# Fitting a nanobody to an NtrC family response regulator

The surface this nanobody covers consists of a helix, the loop and strand that follow it, and the edges of neighbouring helices. It belongs to our target, a DNA-binding NtrC family response regulator from Hyphomicrobiales. Every structure and binding effect here is computed, not measured.

Target sequence: MAPFRVLILEDDAILALDLATIVCCWTDADVTSCRSVAQARRALSGGFDFALLDVDVQDGKSYEFARSLKDRSLPFAFVSGSDADDAPDELRDAAFISKPYDQRAIERLVAANAGARRHP

Starting nanobody: QVQLVESGGGLVQAGGSLRLSCAASGRTSSIYIMGWFRQAPGKEREFVAAILWYSGSTYYADSVKGRFTISRDNAKNTVYLQMNSLKPEDTAVYYCAAIVPSLSSDDVTLFRNYWGQGTQVTVSS

Residues are numbered sequentially along each chain, without an antibody numbering scheme. Each candidate makes replacements in the reference, meaning the best binder so far.

## 1. Asp106Glu

Problem: Assuming the Asp106Glu candidate were built, would it beat the reference at binding the target?

Solution: Probably not; it is predicted to fall short. In CDR3, Asp106 forms a salt bridge with target Arg42, and its backbone hydrogen-bonds to target Gln39. The longer glutamate keeps the bridge but loses the hydrogen bond, while binder Arg45 loses its bridge to target Asp28. Preserving charge evidently does not guarantee an equivalent fit.

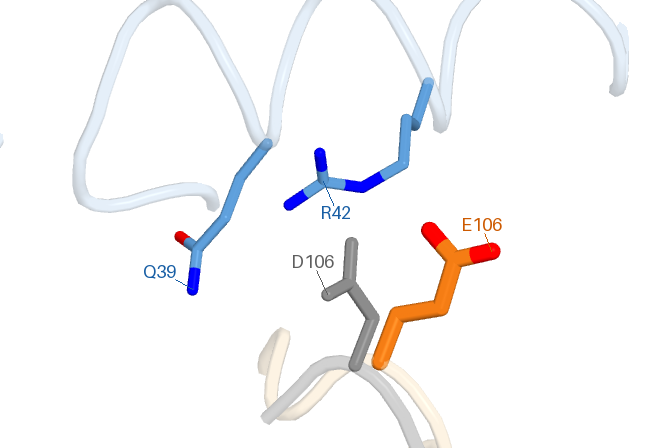
Asp106Glu beside target Gln39 and Arg42, with the old side chain gray, the new one orange and target residues blue. In every panel, a dashed line is a polar contact in that particular model; only those that persist from model to model count as bonds in the text.

## 2. Tyr32Lys

Problem: How is binding affected by Tyr32Lys?

Solution: Very negatively, in the prediction. Tyr32 in CDR1 rests against target Leu17 and hydrogen-bonds to target Thr21. Lysine makes no lasting contact, and framework Phe37 slips from the target's loop toward its Cys25. A flexible, charged chain seems a poor substitute for a ring with a hydroxyl.

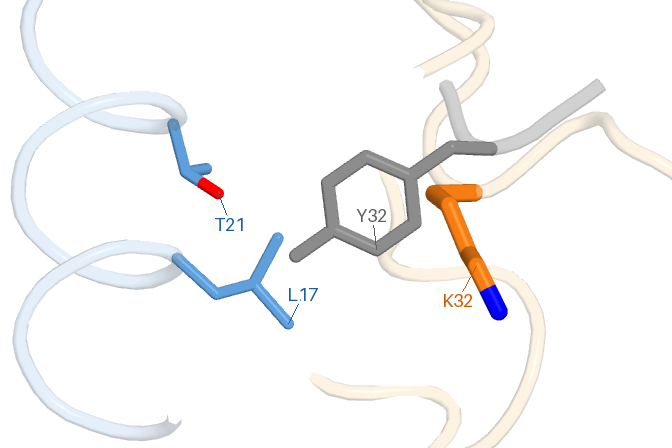
Tyr32Lys with target Leu17 and Thr21.

## 3. Ile33Thr and Phe111Tyr

Problem: How does the candidate with Ile33Thr and Phe111Tyr fare against the reference?

Solution: It is predicted to fare much worse. In CDR1, threonine gains a hydrogen bond to target Thr21 but gives up isoleucine's contact with target Cys25. In CDR3, Phe111 lies among target Leu17, Ala20, Cys24 and Val31; tyrosine trades Cys24 for Ser33. Framework contacts with the target's loop also disappear. Both replacements add polarity to a largely nonpolar patch, so either could be responsible.

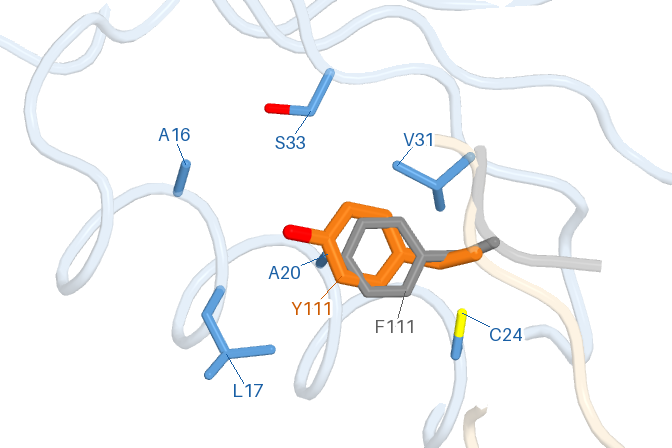
Phe111Tyr among target Leu17, Ala20, Cys24, Val31 and Ser33.

## 4. Asp107Ser and Phe111Ser

Problem: Do Asp107Ser and Phe111Ser compromise recognition of the target?

Solution: Yes, predicted recognition is compromised. CDR3's Asp107 loses its salt bridge and backbone hydrogen bond to target Arg35. Ser111 touches only target Asp30, abandoning the nonpolar patch and the backbone pairing with target Val31, and the binder shifts position. Removing the ring plausibly matters, though the replacements are not separated.

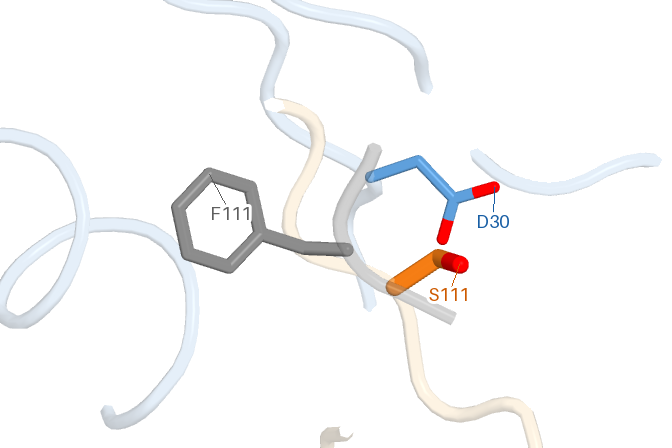
Phe111Ser near target Asp30, with the old binder laid onto the new pose.

## 5. Asp106Tyr and Asp107Asn

Problem: Classify the effect of Asp106Tyr with Asp107Asn on binding as increased, decreased or unchanged.

Solution: Decreased, by prediction. Tyrosine leans against target Arg42 without a salt bridge or the hydrogen bond to target Gln39, and asparagine only grazes target Arg35. Removing neighbouring negative charges beside these arginines may cost attraction, but tyrosine's bulk could also be at fault.

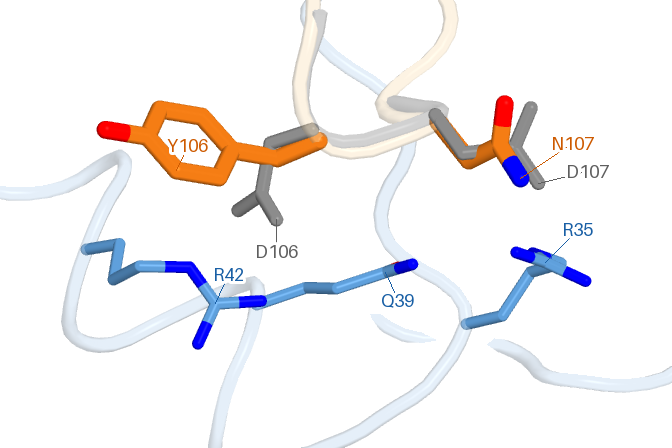
Asp106Tyr and Asp107Asn near target Arg35, Gln39 and Arg42.

## 6. Ile99Val

Problem: Is Ile99Val bad news for binding?

Solution: No, the prediction is good news. Either side chain at this CDR3 position sits against target Cys24, but with valine, binder Leu52 also reaches target Thr21. Trimming one carbon may let the surfaces settle closer. This candidate becomes the reference.

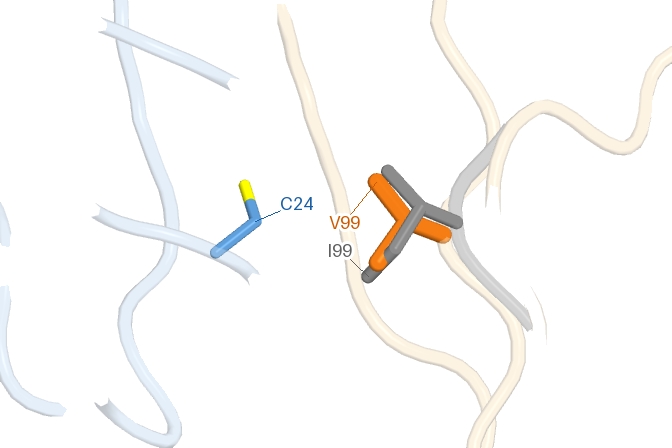
Ile99Val against target Cys24.

## 7. Val99Ile and Ser102Arg

Problem: Would a candidate with Val99Ile and Ser102Arg outdo the reference?

Solution: Probably not; weaker binding is expected. Isoleucine still meets target Cys24, and neither serine nor arginine at CDR3 position 102 holds a target contact. Binder Arg45 loses its bridge to target Asp28. Undoing the previous gain probably contributes, leaving arginine's share unknown.

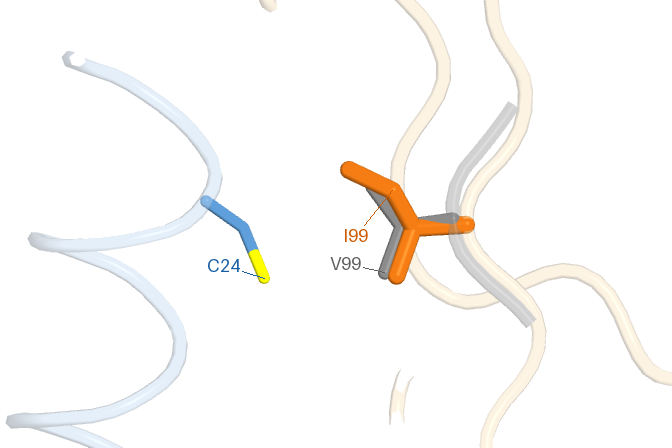
Val99Ile against target Cys24.

## 8. Leu110Arg

Problem: What does Leu110Arg do to binding?

Solution: It sharply reduces predicted binding. Like leucine, arginine at this CDR3 position lies against target Thr32. However, binder Arg112 loses its packing on target Asp30 and its hydrogen bond to the target's Val31 backbone. A long, charged side chain may disturb how CDR3 lies along the strand.

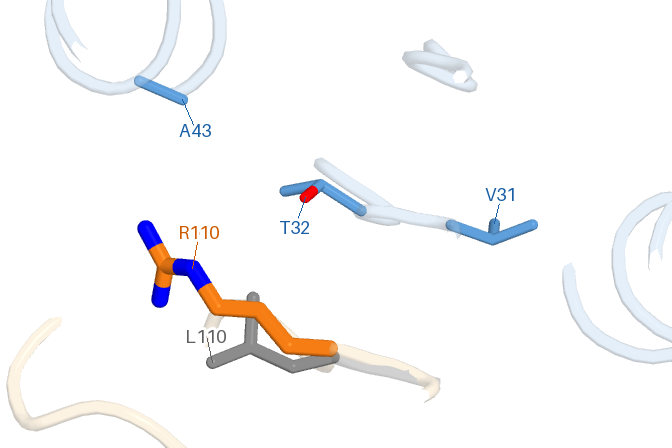
Leu110Arg near target Val31, Thr32 and Ala43.

## 9. Tyr59Asp

Problem: How does the Tyr59Asp candidate compare with the reference?

Solution: It fares worse in the model. CDR2's Tyr59 covers target Cys25 and Trp26. Aspartate still touches Trp26 and hydrogen-bonds to it, but leaves Cys25 and places negative charge near target Glu107. Repulsion and the missing ring probably outweigh the new bond.

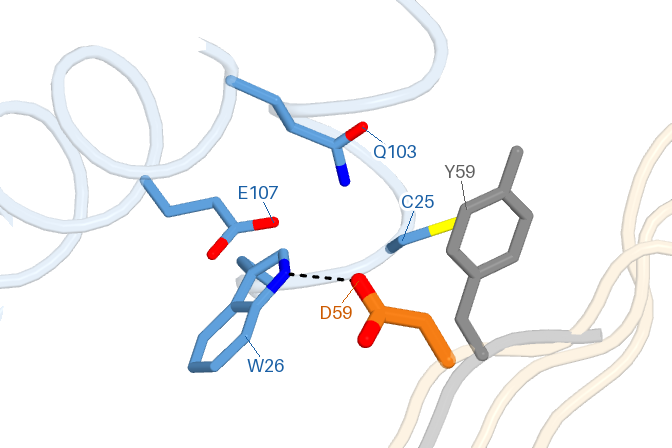
Tyr59Asp near target Cys25, Trp26 and Glu107.

## 10. Leu110Phe and Phe111Met

Problem: Is recognition compromised by Leu110Phe with Phe111Met?

Solution: Yes, severely, according to the prediction. Phe110 keeps the contact with target Thr32. Met111 retains the backbone pairing and most of the nonpolar patch, but misses target Leu17. This modest difference hardly explains the large drop; shape may matter at either position.

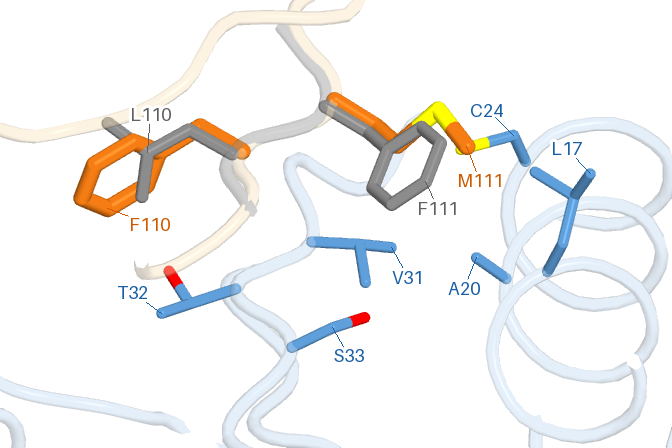
Leu110Phe and Phe111Met near target Leu17, Ala20, Cys24, Val31 and Thr32.

## 11. Asp107Gln and Asn113Ile

Problem: With Asp107Gln and Asn113Ile, is binding increased, decreased or unchanged?

Solution: Greatly decreased in the prediction, which yields no trustworthy placement of the binder. In the reference's CDR3, the Asp107 backbone hydrogen-bonds to target Arg35, and Asn113 to the backbone of target Ala29. Isoleucine's side chain cannot hydrogen-bond, a possible cause, but the new contacts are unknown.

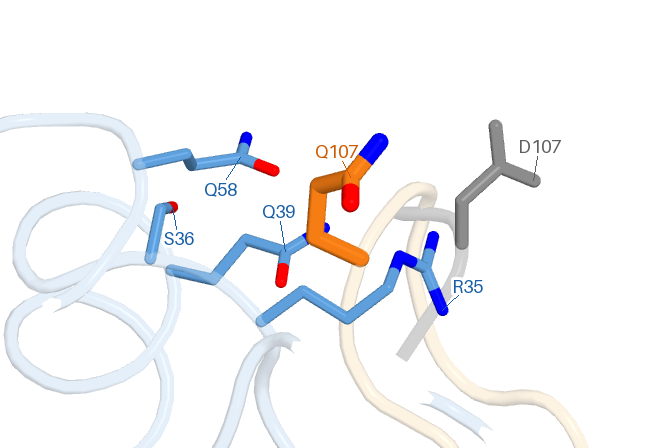
Asp107Gln near target Arg35 and Gln39, with the candidate laid onto the earlier pose.

## 12. Leu52Phe and Tyr59Phe

Problem: Do Leu52Phe and Tyr59Phe spell bad news for binding?

Solution: Yes, very bad news is predicted. In CDR2, Phe52 touches target Thr21 as leucine does, and Phe59 stays on target Trp26. But both Phe59 and binder Ala50 lose target Cys25. Added bulk at 52 might prop CDR2 away from the helix, or the hydroxyl at 59 might matter.

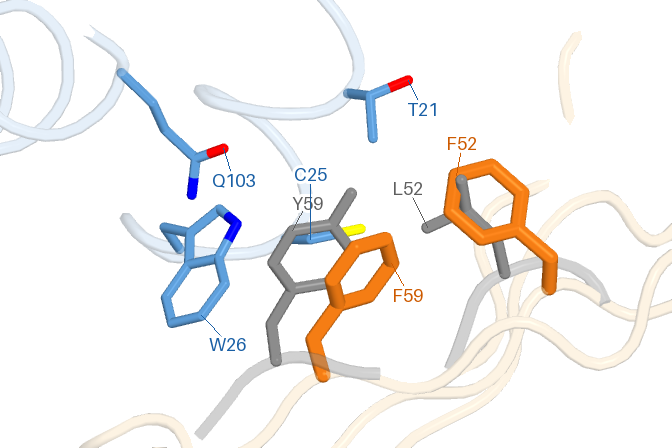
Leu52Phe and Tyr59Phe near target Thr21, Cys25 and Trp26.

## 13. Tyr32Leu and Val99Ser

Problem: If built, would the candidate with Tyr32Leu and Val99Ser bind better than the reference?

Solution: Probably not; it is predicted to fall far short. Leucine keeps the contact with target Leu17 but cannot hydrogen-bond to target Thr21. Serine scarcely reaches target Cys24, which binder Phe111 also loses. Either replacement could loosen the hold on this helix.

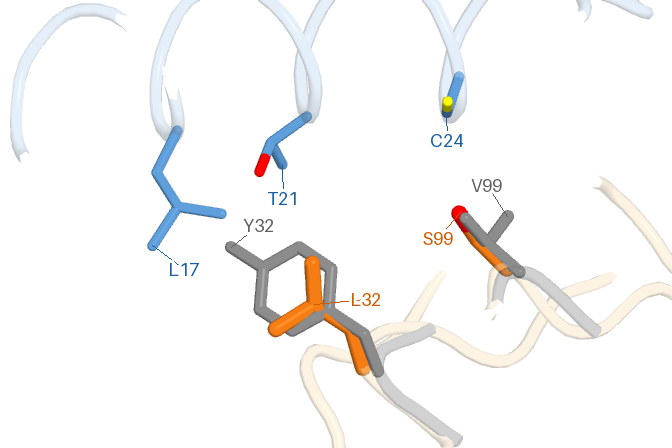
Tyr32Leu and Val99Ser near target Leu17, Thr21 and Cys24.

## 14. Asn113His

Problem: How does Asn113His affect binding?

Solution: Positively, the model predicts. Histidine keeps asparagine's hydrogen bond to the target's Ala29 backbone and also reaches the backbones of Cys24 and Thr27. It packs against target Cys24 and Asp28, while its own backbone bonds to target Asp30. A polar ring seems well suited to this loop, offering both surface and hydrogen bonding. This candidate becomes the reference.

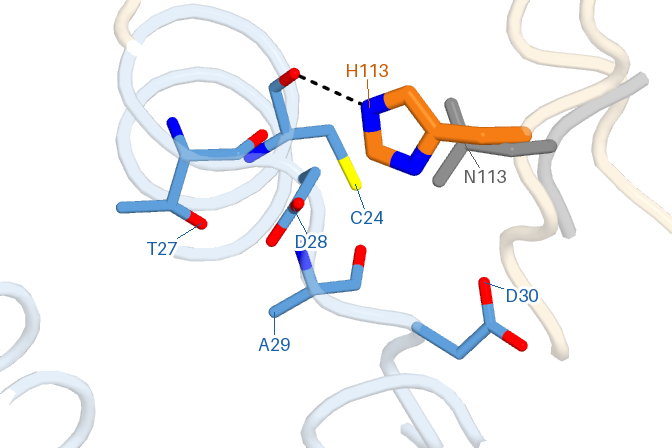
Asn113His among target Cys24, Thr27, Asp28, Ala29 and Asp30.

## 15. Asp106Leu

Problem: How does the Asp106Leu candidate fare against the target?

Solution: About equally with the reference, by prediction. Leucine gives up the salt bridge to target Arg42 and the hydrogen bond to target Gln39, but rests against Arg42 and target Ala43. Nonpolar contact may compensate, suggesting that those polar links are dispensable and do not alone explain the earlier outcomes here.

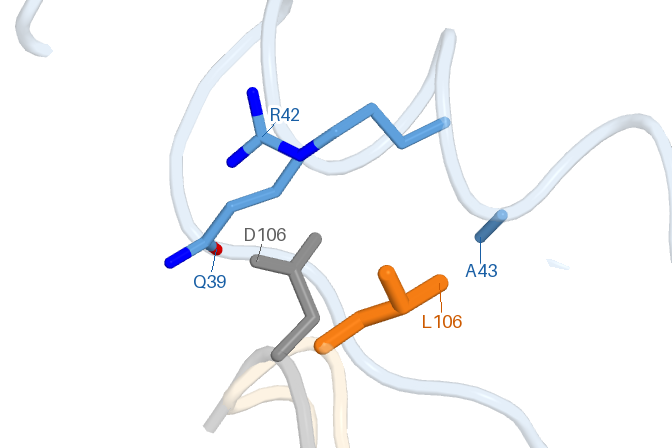
Asp106Leu near target Gln39, Arg42 and Ala43.

## 16. Asp107Lys and Arg112Lys

Problem: Do Asp107Lys and Arg112Lys impair recognition?

Solution: No, predicted recognition is essentially unaffected. In this reference, Asp107 only brushes the target, as does its replacement. Lys112 stays against target Asp30 but loses arginine's salt bridge there and its hydrogen bond to the target's Val31 backbone. These links appear to be expendable.

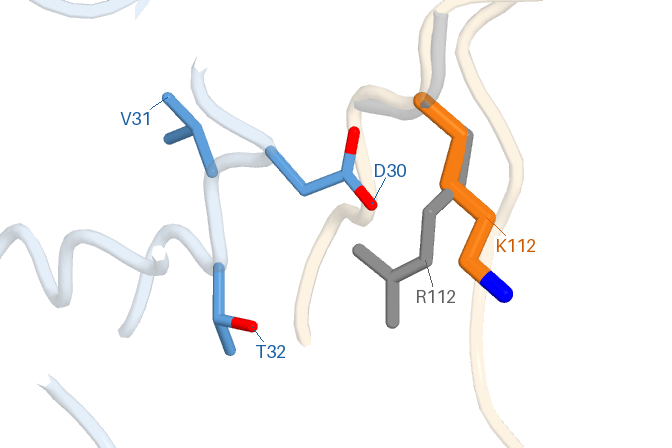
Arg112Lys near target Asp30, Val31 and Thr32.

## 17. Asp107Glu and Val108Ala

Problem: Classify binding with Asp107Glu and Val108Ala as increased, decreased or unchanged.

Solution: Roughly unchanged in the prediction. Glutamate merely skims target Gln39. Alanine keeps valine's contact with Gln39 but loses target Thr32 and Cys34. This stretch of CDR3 seems forgiving, perhaps because it lies at the rim of the interface.

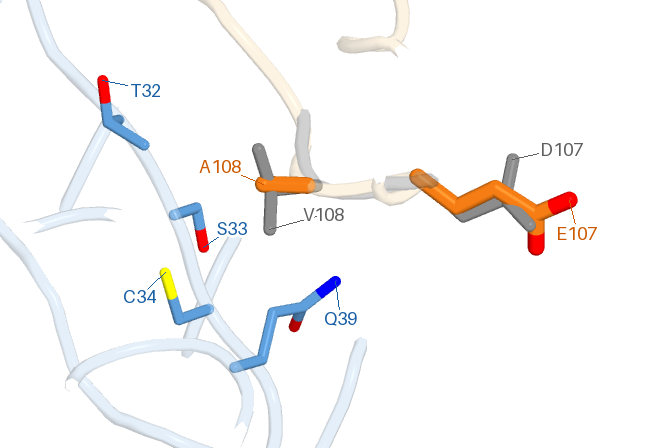
Asp107Glu and Val108Ala near target Thr32, Cys34 and Gln39.

## 18. Ile33Val and Pro101Met

Problem: Are Ile33Val and Pro101Met bad news for binding?

Solution: No, they are predicted to be good news. Valine stays on target Cys25 while releasing Thr21. In CDR3, methionine just reaches target Leu17, where proline has no lasting contact. Binder His113 gains a hydrogen bond to target Asp30 and loses the one to Thr27; binder Arg112 loses its salt bridge, and Tyr59 leaves target Cys25. These mixed changes neither clearly explain the gain nor single out one replacement. This candidate becomes the reference.

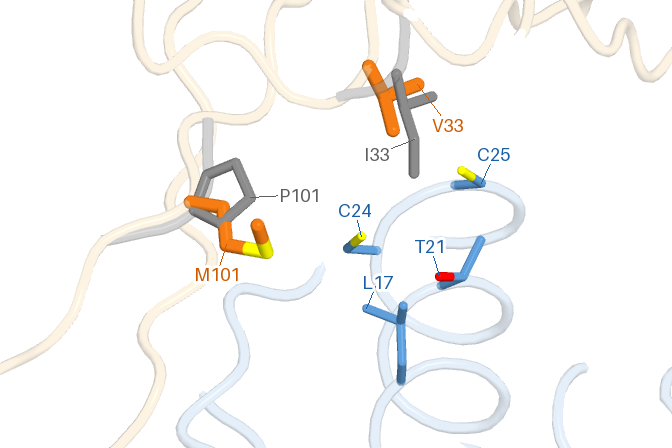
Ile33Val and Pro101Met near target Leu17, Thr21, Cys24 and Cys25.

## What this target wants from a binder

The best design carries Ile33Val, Ile99Val, Pro101Met and Asn113His. It has a confidently modelled interface and is predicted to bind far better than the starting nanobody.

Final nanobody: QVQLVESGGGLVQAGGSLRLSCAASGRTSSIYVMGWFRQAPGKEREFVAAILWYSGSTYYADSVKGRFTISRDNAKNTVYLQMNSLKPEDTAVYYCAAVVMSLSSDDVTLFRHYWGQGTQVTVSS

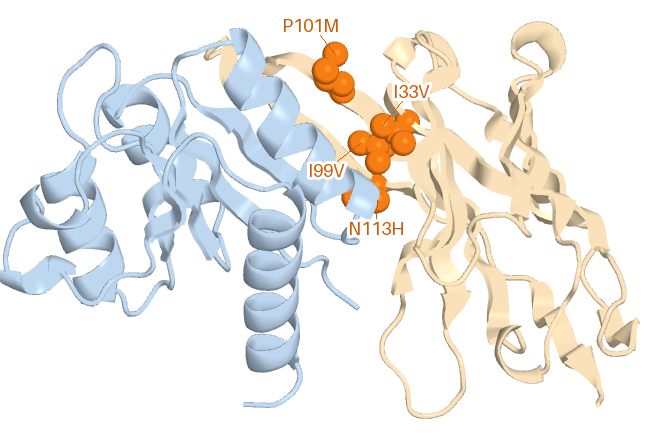
The final complex, with the target pale blue, the binder pale orange and side chains that differ from the start as orange spheres.

Along the target's helix, the predictions favor nonpolar side chains of closely matched size: valine at binder position 99 against Cys24, and valine at 33 against Cys25, the latter tested only alongside Met101. They favor keeping the binder's Tyr32 by target Leu17 and Thr21, and Tyr59 on target Trp26. Binder Phe111 also looks worth keeping in its nonpolar patch, although it is never replaced alone.

At the target's loop and strand, the predictions favor histidine at binder position 113 and leucine at 110, with binder Thr109 and Phe111 pairing backbone to backbone with target Ser33 and Val31. The binder's framework Phe37, Arg45, Phe47 and Trp115 add contacts but remain untested.

Binder positions 106 to 108 and 112 allow some freedom, though not every replacement. The predictions argue against lysine at 32, aspartate at 59, glutamate at 106 and arginine at 110, and more tentatively against polar replacements at 33, 99 and 111.